# A nanobody at the surface of a Bacillota 8-oxo-dGTP diphosphatase

We begin with a nanobody of 123 residues, modelled against an 8-oxo-dGTP diphosphatase from Bacillota.

The target: MKQVTAAIIRQDNKVLIAQRAADDECGLLWEFPGGKLEEGETPEECITREIKEELNLDVEVIDIFTTSIYRYNSQDIKFTVFNVRLIGGNLRLNVHNQVKWVDINQLKNYNFMPADIEFVEKLVRDV

The starting design: EVQLVESGGGVVQPGRSLRLSCAASGFTISDDNMHWVRQAPGKGLEWIGNINQNGILDYNPSLKSLVTISRDDSTNTLYLQMNSLRAEDTAIYYCARTSIKKYSGVYHAKMSWGKGTLVTVSS

Predicted complex (target, then binder):
């Protein structure tokens, strides 16, 4: 029913992660940036829009990194996670406390949103 | 029955230092990611920093030179050392816990907050 997109943004062997604002639901946890699909929007359009809105970054979708179904409060949420290429923009934090470029082997040091943990695990496996 | 109780707040003069404490009960502080967060009058919440279960520290870059987070596992207490205090550091200071547990193959998140301690930096 509900669809959410997220982006794996790489630079060398680092990925971009973002800390949720303290006053958000599950604030202070880390996530791969993204957001909810809007009516009439493809998942690719969604992730491009969300990264621009949240971080002021321009990205181009490469392919799907993974998909998953996560059950939250008796509701299923479909995640589509894209590999993207950073092509421009100037970083500005419009919704997050902070962002970090983190080596994949250091991702275990961060507390991620529960749904995002499997994305971290796949990143570590695929190295 | 998780509880977080902040203390050490009060009125201090500009330029002074202050150490805040957060006494934790109902869990072992070294098992979880522990944070300090503040809220100045009329402002949103500002994350100060955290210490994770492996003892790794992380700080808000704008505050990193002014604060130090530590914990004492024997007393189950988190600390925030603040130096060279300014009027803009007037805020309610909160201790917060993030906990991620895997139960029956599913990850769950829990957030716990203290009630805060007021720090007023004033002449």
């Amino acid at each position: 029913m509900k669809q959410v997109t997220a982006a794996i943004i790489r630079q060398d062997n680092k990925v971009l992660i973002a800390q949720r604002a303290a006053d958000d639901e599950c604030g202070l946890l880390w996530e791969f940036p993204g957001g909810k699909l809007e009516e009439g929007e493809t998942p690719e359009e969604c992730i491009t829009r969300e990264i621009k809105e949240e971080l002021n970054l321009d990205v181009e979708v490469i392919d799907i990194f993974t998909t998953s179904i996560y059950r939250y409060n008796s509701q299923d949420i479909k995640f589509t996670v894209f590999n993207v290429r950073l092509i421009g923009g100037n970083l500005r934090l419009n919704v997050h406390n902070q962002v970090k470029w983190v080596d994949i082997n250091q991702l275990k040091n961060y507390n991620f949103m529960p749904a995002d943990i499997e994305f971290v695990e796949k990143l570590v496996r695929d190295v | 029955e998780v509880q977080l109780v902040e203390s050490g707040g009060g009125v201090v003069q500009p330029g002074r230092s202050l150490r805040l404490s957060c006494a934790a009960s109902g869990f072992t502080i070294s098992d979880d990611n522990m944070h300090w967060v503040r809220q100045a009058p009329g402002k949103g919440l500002e994350w100060i920093g955290n210490i994770n279960q492996n003892g790794i520290l992380d700080y808000n870059p704008s505050l990193k030179s002014l604060v130090t987070i530590s914990r004492d596992d024997s007393t189950n207490t988190l600390y925030l050392q603040m130096n060279s205090l300014r009027a803009e550091d007037t805020a309610i200071y909160y201790c917060a816990r993030t906990s991620i547990k895997k139960y029956s193959g599913v990850y769950h998140a829990k957030m716990s907050w203290g009630k805060g301690t007021l720090v007023t930096v004033s002449s």

Everything said here about binding rests on prediction, with structures and outcomes computed rather than measured. Residues are numbered sequentially along each chain, not by an antibody scheme.

The nanobody sat on the target using both its loops and its framework. Its H35, V37, W47, M111 and W113 gathered around target L28, while its L45 lay against target A22 and D23. From CDR2, N52 and I56 met target N109, and D58 reached target Q98 and K100. CDR3 stretched from target L29, where it placed T98 and I100, to target P114, where it placed Y107 and A109.

## CDR3 beside target Y70

The first design carried V106Q, and it came out ahead of the start in the prediction. The valine in CDR3 had made no lasting contact, whereas the glutamine rested against target Y70. Its longer side chain probably covered a distance that valine could not. V106Q was carried forward.

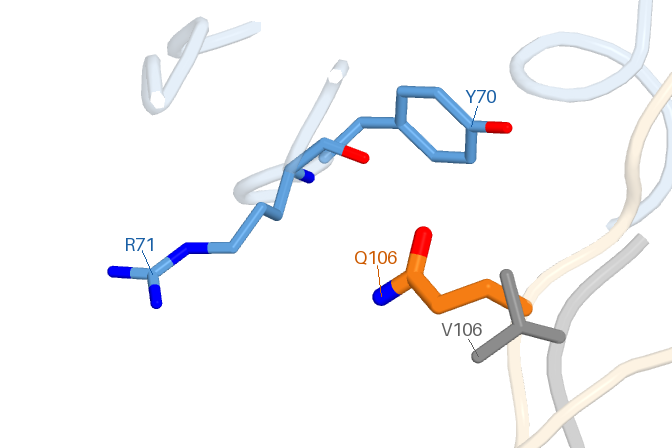
V106Q beside target Y70 and R71, with the old side chain in gray, the new one in orange and target residues in blue. Dashes in these pictures mark polar contacts in a single prediction; a bond that most other predictions lack is treated as absent in the text.

Next was Q106V+Y107E, which came out far behind the best design so far. No reliable placement emerged. Binder Y107 had lain against target P114 and I117, hydrogen-bonded to target E121 and made a backbone hydrogen bond with target Y70. Since Q106V only restored the starting residue, suspicion falls on the glutamate, which would remove a ring from a nonpolar patch and put negative charge near E121.

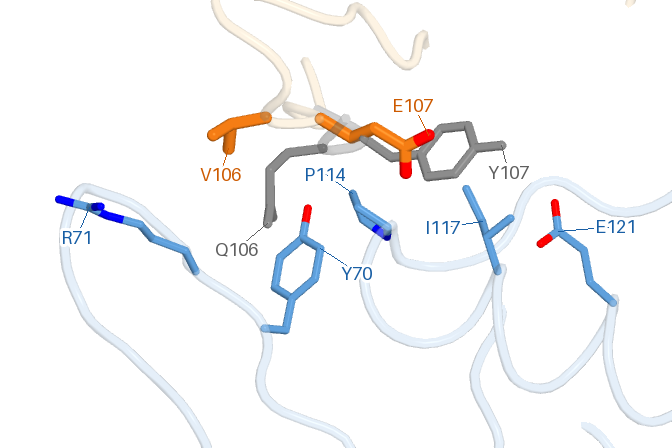
Q106V+Y107E with target Y70, R71, P114, I117 and E121.

## CDR2 and CDR3 at the target's charged residues

With D58S+Y107W, the prediction put the design far behind. The nanobody could not be positioned with confidence. Serine would give up the salt bridge from binder D58 to target K100, and tryptophan, though aromatic, is bulkier than tyrosine and has no hydroxyl to offer target E121. Either mutation, or both, could have been responsible.

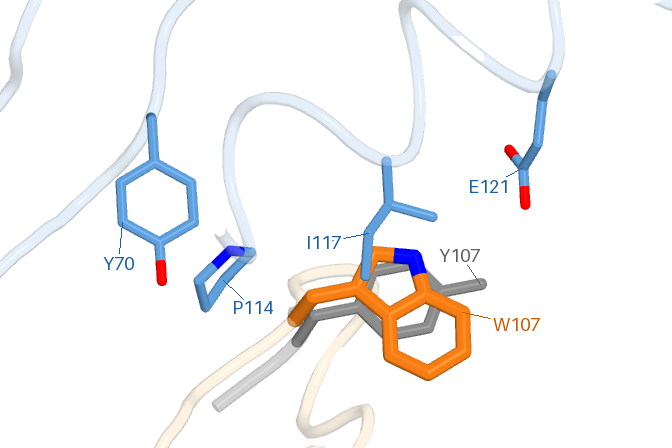
Y107W with target Y70, P114, I117 and E121.

D58A changed that CDR2 position alone, and came out far behind. The aspartate had hydrogen-bonded to target Q98 as well as pairing with target K100. Alanine can do neither, and the model found no dependable arrangement for it. This suggests that the carboxylate facing the lysine was an important anchor.

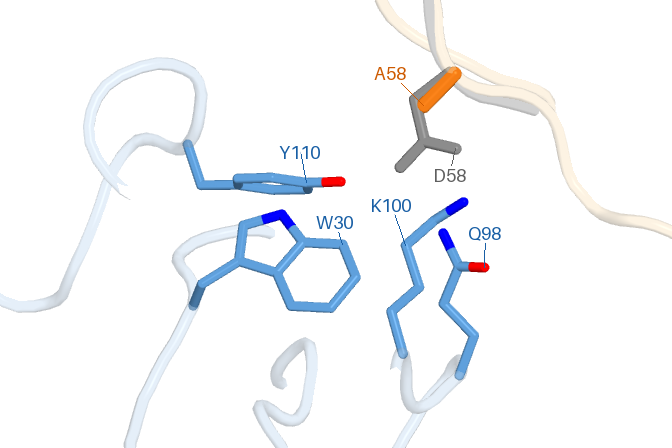
D58A laid onto the earlier design's pose, near target W30, Q98, K100 and Y110.

## CDR3 at target L28 and Y70

Late in CDR3, M111Y left the design far behind in the prediction. The methionine had leaned on target L28, and with tyrosine the complex became uncertain. A flexible side chain can thread between its neighbors, so a rigid ring may simply have been too broad for the group surrounding that leucine.

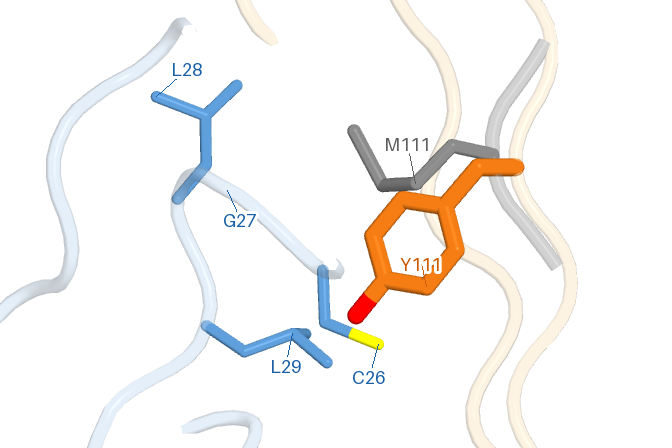
M111Y overlaid on the earlier pose, with target C26, G27, L28 and L29.

The design with Q106Y came out far behind the best so far, which still carried only V106Q. Glutamine had lain against target Y70, but the tyrosine variant had no convincing placement. Two aromatic rings can stack well when space and angle allow, and perhaps this loop offered neither.

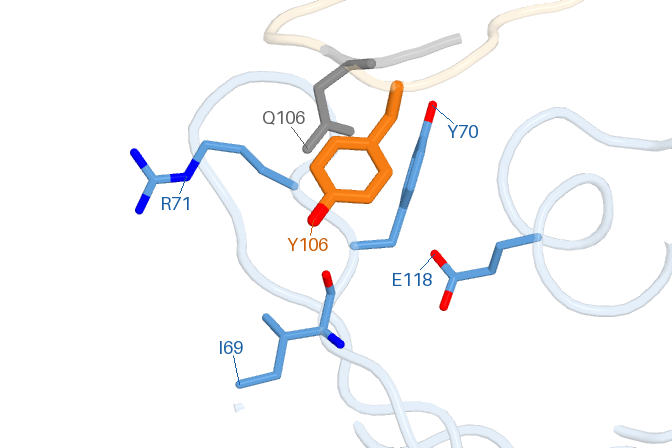
Q106Y superimposed on the earlier pose, with target I69, Y70, R71 and E118.

## The loops around target N111 and P114

N33D+H108F, one mutation in CDR1 and one in CDR3, came out ahead in the prediction. Binder N33 had rested on target N111, which the aspartate only grazed. Binder H108 had brushed target P114, and the phenylalanine brushed both that proline and target Y70. Such light contacts do not explain the gain, and neither mutation can take the credit alone. Both joined V106Q in the best design so far.

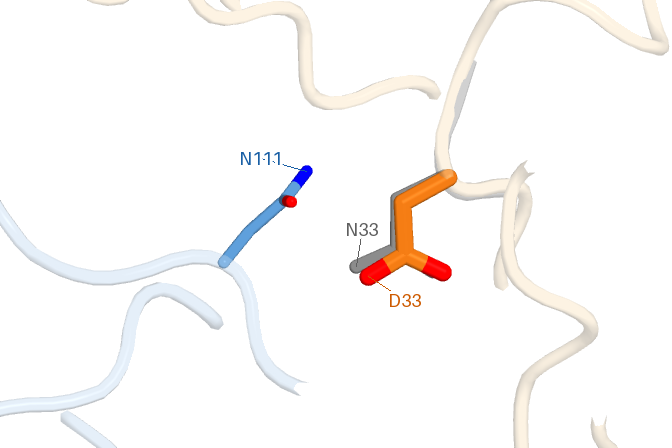
N33D beside target N111.

F108L followed, and finished far behind. Although the binder's phenylalanine had only skimmed target Y70 and P114, replacing it left no trustworthy pose. Leucine is also hydrophobic, so that property was apparently not enough. A flat ring, which histidine and phenylalanine share, may have helped to shape CDR3.

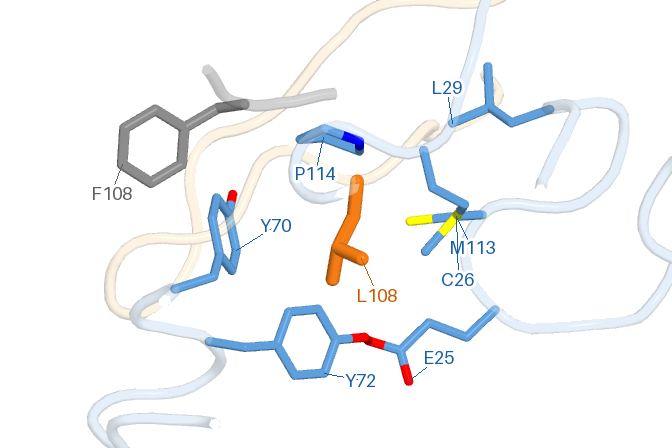
F108L set on the earlier pose, among target residues including L29, Y70, Y72 and P114.

## Between target L28 and N111

M111L came out about level with the best design so far. In that design, the methionine lay against target C26 and L28. Leucine met target C26, G27 and L29 instead, while binder I100 lost its contact with L29. It looked like an even trade between nonpolar side chains of similar size, and methionine stayed.

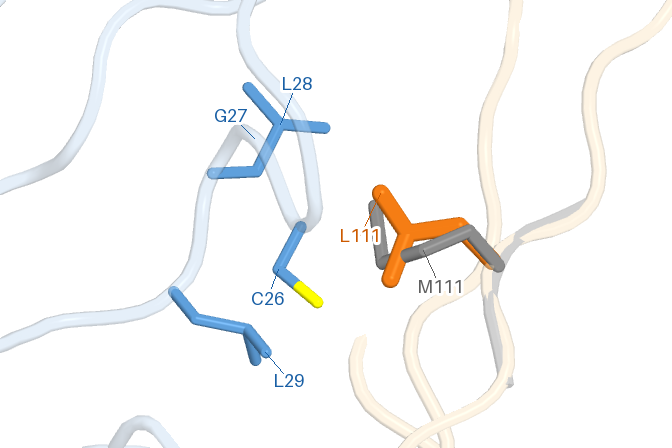
M111L with target C26, G27, L28 and L29.

In CDR2, Q53D came out far behind in the prediction. The glutamine had hydrogen-bonded to target N111, and the variant gave no well-defined complex. Aspartate is shorter and cannot donate a side-chain hydrogen bond. It would also bring a second negative charge toward a residue that binder D33 already approached, which may have added to the cost.

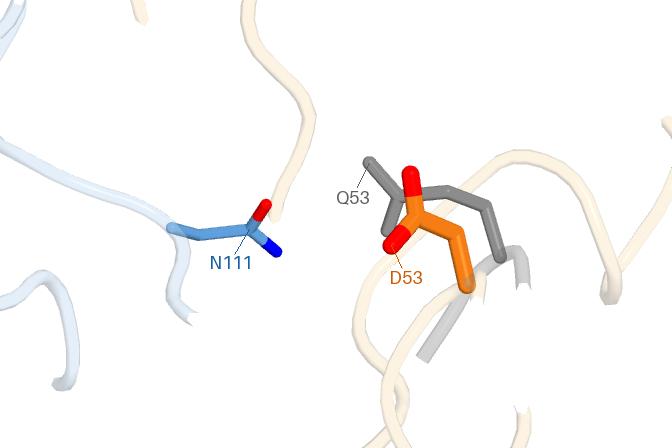
Q53D beside target N111.

Near the base of CDR3, T98N put the design far behind. Threonine had rested against target L29 and hydrogen-bonded to target N111, and asparagine kept only the L29 contact. The nanobody also shifted, parting its V37 from target L28 and its I100 from target L29, and breaking a hydrogen bond that its Q106 had by then formed with target Y70. A polar amide seems to have suited this spot poorly, with effects well beyond it.

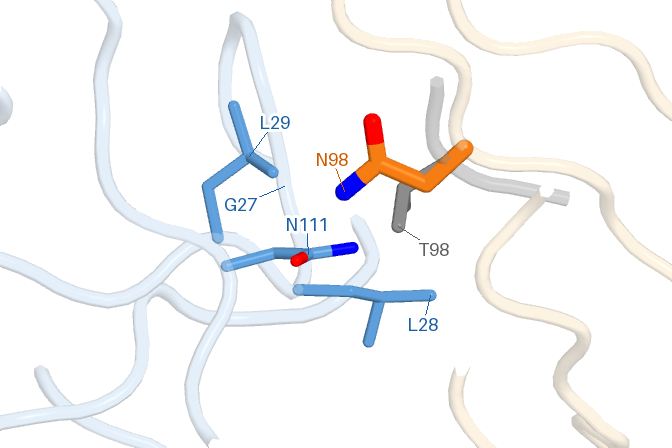
T98N with target G27, L28, L29 and N111.

The prediction placed H35S, in CDR1, far behind. Histidine had formed part of the wall around target L28, and with serine the nanobody's position was unresolved. So small a side chain probably left a gap beside the leucine.

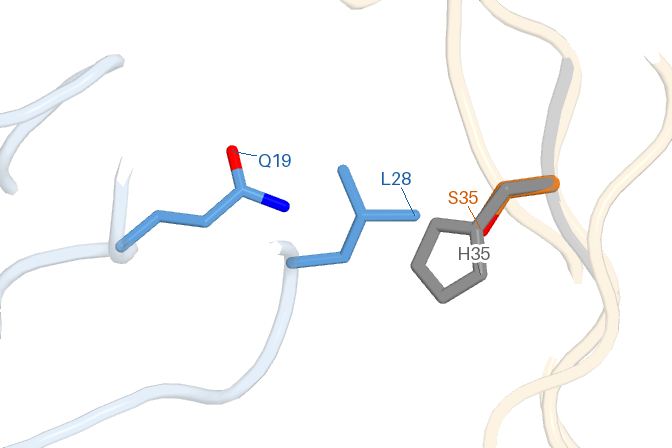
H35S laid onto the earlier pose, beside target Q19 and L28.

Back in CDR3, T98V came out ahead in the prediction. Valine has nearly the shape of threonine, with a methyl in place of the hydroxyl. It kept the contact with target L29 and gave up the hydrogen bond to target N111, which now bonded to binder D33. Binder I100 lost touch with L29. A plausible reading is that the target's leucine gained a more nonpolar neighbor while its asparagine found another partner. T98V was carried forward with V106Q+N33D+H108F.

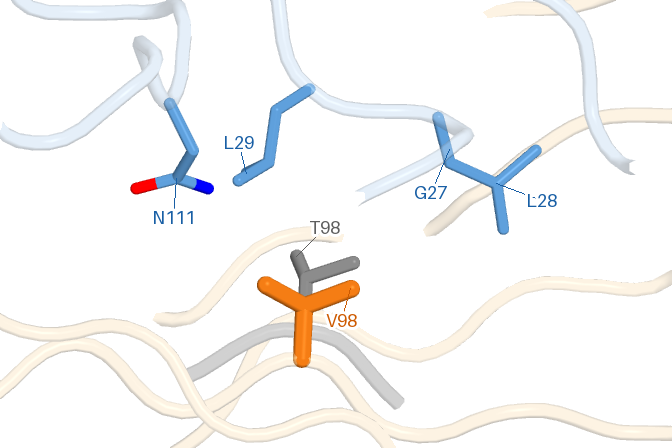
T98V with target G27, L28, L29 and N111.

## Along CDR3, from target Y70 to G27

Q106I+M111T came out far behind the best design so far. By this point, binder Q106 lay against target Y70 and hydrogen-bonded both to it and to the backbone of target R71. Isoleucine merely grazed Y70. Binder M111 had covered target C26, G27 and L28, whereas threonine hardly reached G27. Both positions lost contacts, probably for want of reach and, at 106, of an amide, so the loss cannot be assigned to one.

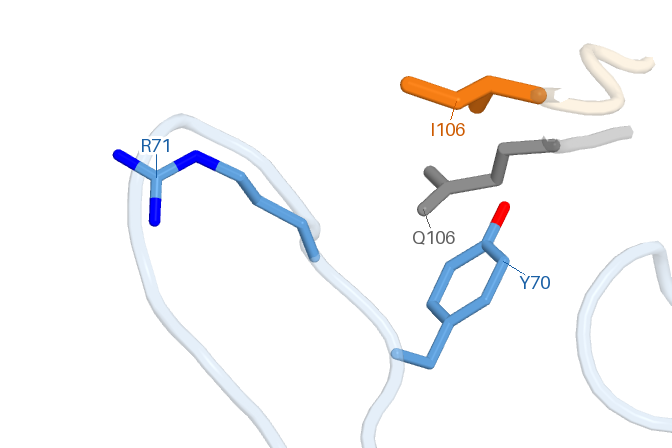
Q106I beside target Y70 and R71.

## The loops at target L28, L29 and N109

Pairing mutations in CDR1 and CDR2, H35L+N54Q came out far behind in the prediction. No credible pose remained. Binder H35 had pressed against target L28, while binder N54 had only brushed target K108. The histidine is the more tempting explanation, given the H35S result, but this pair does not separate the two effects.

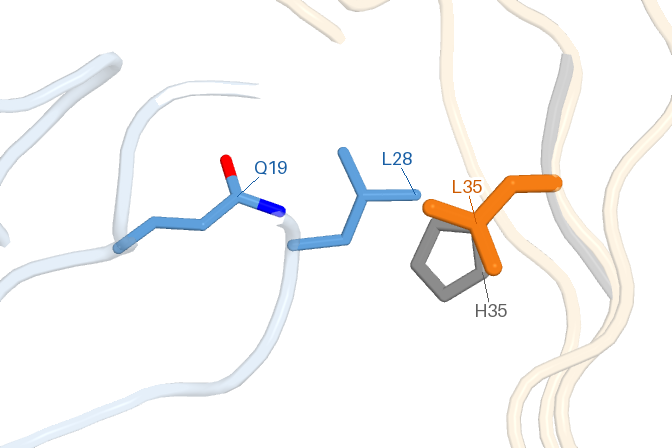
H35L overlaid on the earlier pose, beside target Q19 and L28.

H35W+N52D, in the same two loops, landed far behind. Its placement was too uncertain for new contacts to be read. Tryptophan may have crowded target L28 where histidine had fitted. Binder N52 had hydrogen-bonded to the backbone of target N109, and if it served as the donor, aspartate could not have replaced it. Either change could account for the result.

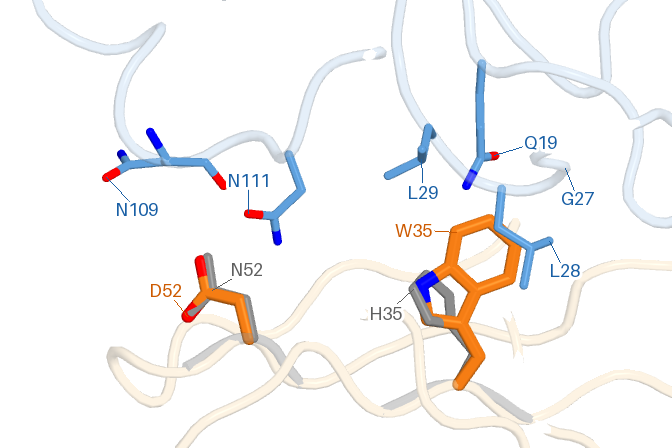
H35W+N52D superimposed on the earlier pose, with target residues including Q19, L28, N109 and N111.

The CDR3 pair V98S+M111L came out far behind the best design so far. Where valine had sat against target L29, serine made only glancing contact with target L29 and N111. Of the methionine's partners, target C26, G27 and L28, leucine kept just G27. The nanobody moved, losing the hydrogen bond from its Q53 to target N111 and the hold of its Q106 on target Y70. M111L alone had been neutral, which points toward the small, polar serine, although that earlier design had T98 and the two mutations may have acted together.

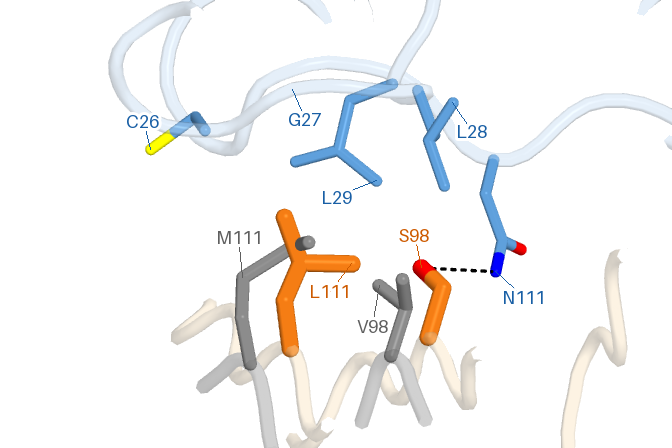
V98S+M111L with target C26, G27, L28, L29 and N111.

## The whole interface

The best design overall carried N33D+T98V+V106Q+H108F. It came out far ahead of the start in the prediction, and its interface was modelled with confidence.

Its sequence: EVQLVESGGGVVQPGRSLRLSCAASGFTISDDDMHWVRQAPGKGLEWIGNINQNGILDYNPSLKSLVTISRDDSTNTLYLQMNSLRAEDTAIYYCARVSIKKYSGQYFAKMSWGKGTLVTVSS

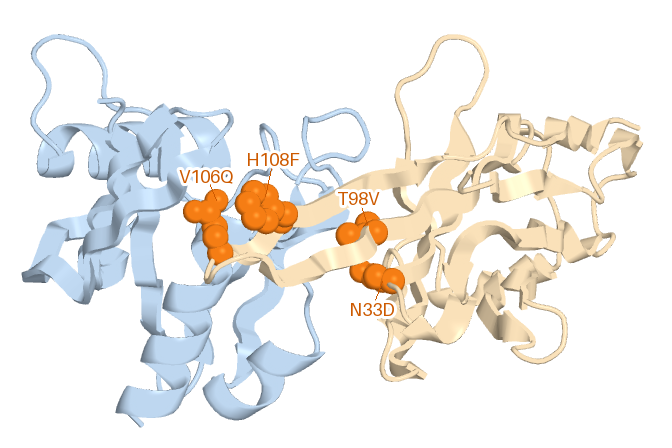
The whole final complex, with the target in pale blue, the binder in pale orange and the side chains that differ from the start as orange spheres.

So what did this target want from a binder? The predictions favored a close, largely nonpolar fit around target L28 and L29, supplied by binder H35, V37, W47, V98, M111 and W113. At binder position 98 they preferred valine to threonine, and threonine to asparagine. At 111 they accepted methionine or, as a single mutation, leucine, but not tyrosine. Every design that replaced H35 fell far behind.

Around that center, they favored well-matched polar partners: binder D58 opposite target K100, binder N52 at the backbone of target N109, and binder D33 and Q53 at target N111. Along CDR3, they preferred glutamine at 106 to reach target Y70 and R71, tyrosine at 107 to span target P114, I117 and E121, and a ring rather than leucine at 108.

On this computed evidence, the things to avoid in the binder were removing the charge at 58, shrinking the side chain at 35, putting an acid at 53 or probably 107, and placing a bulky ring at 106 or 111, where flexible side chains had fitted.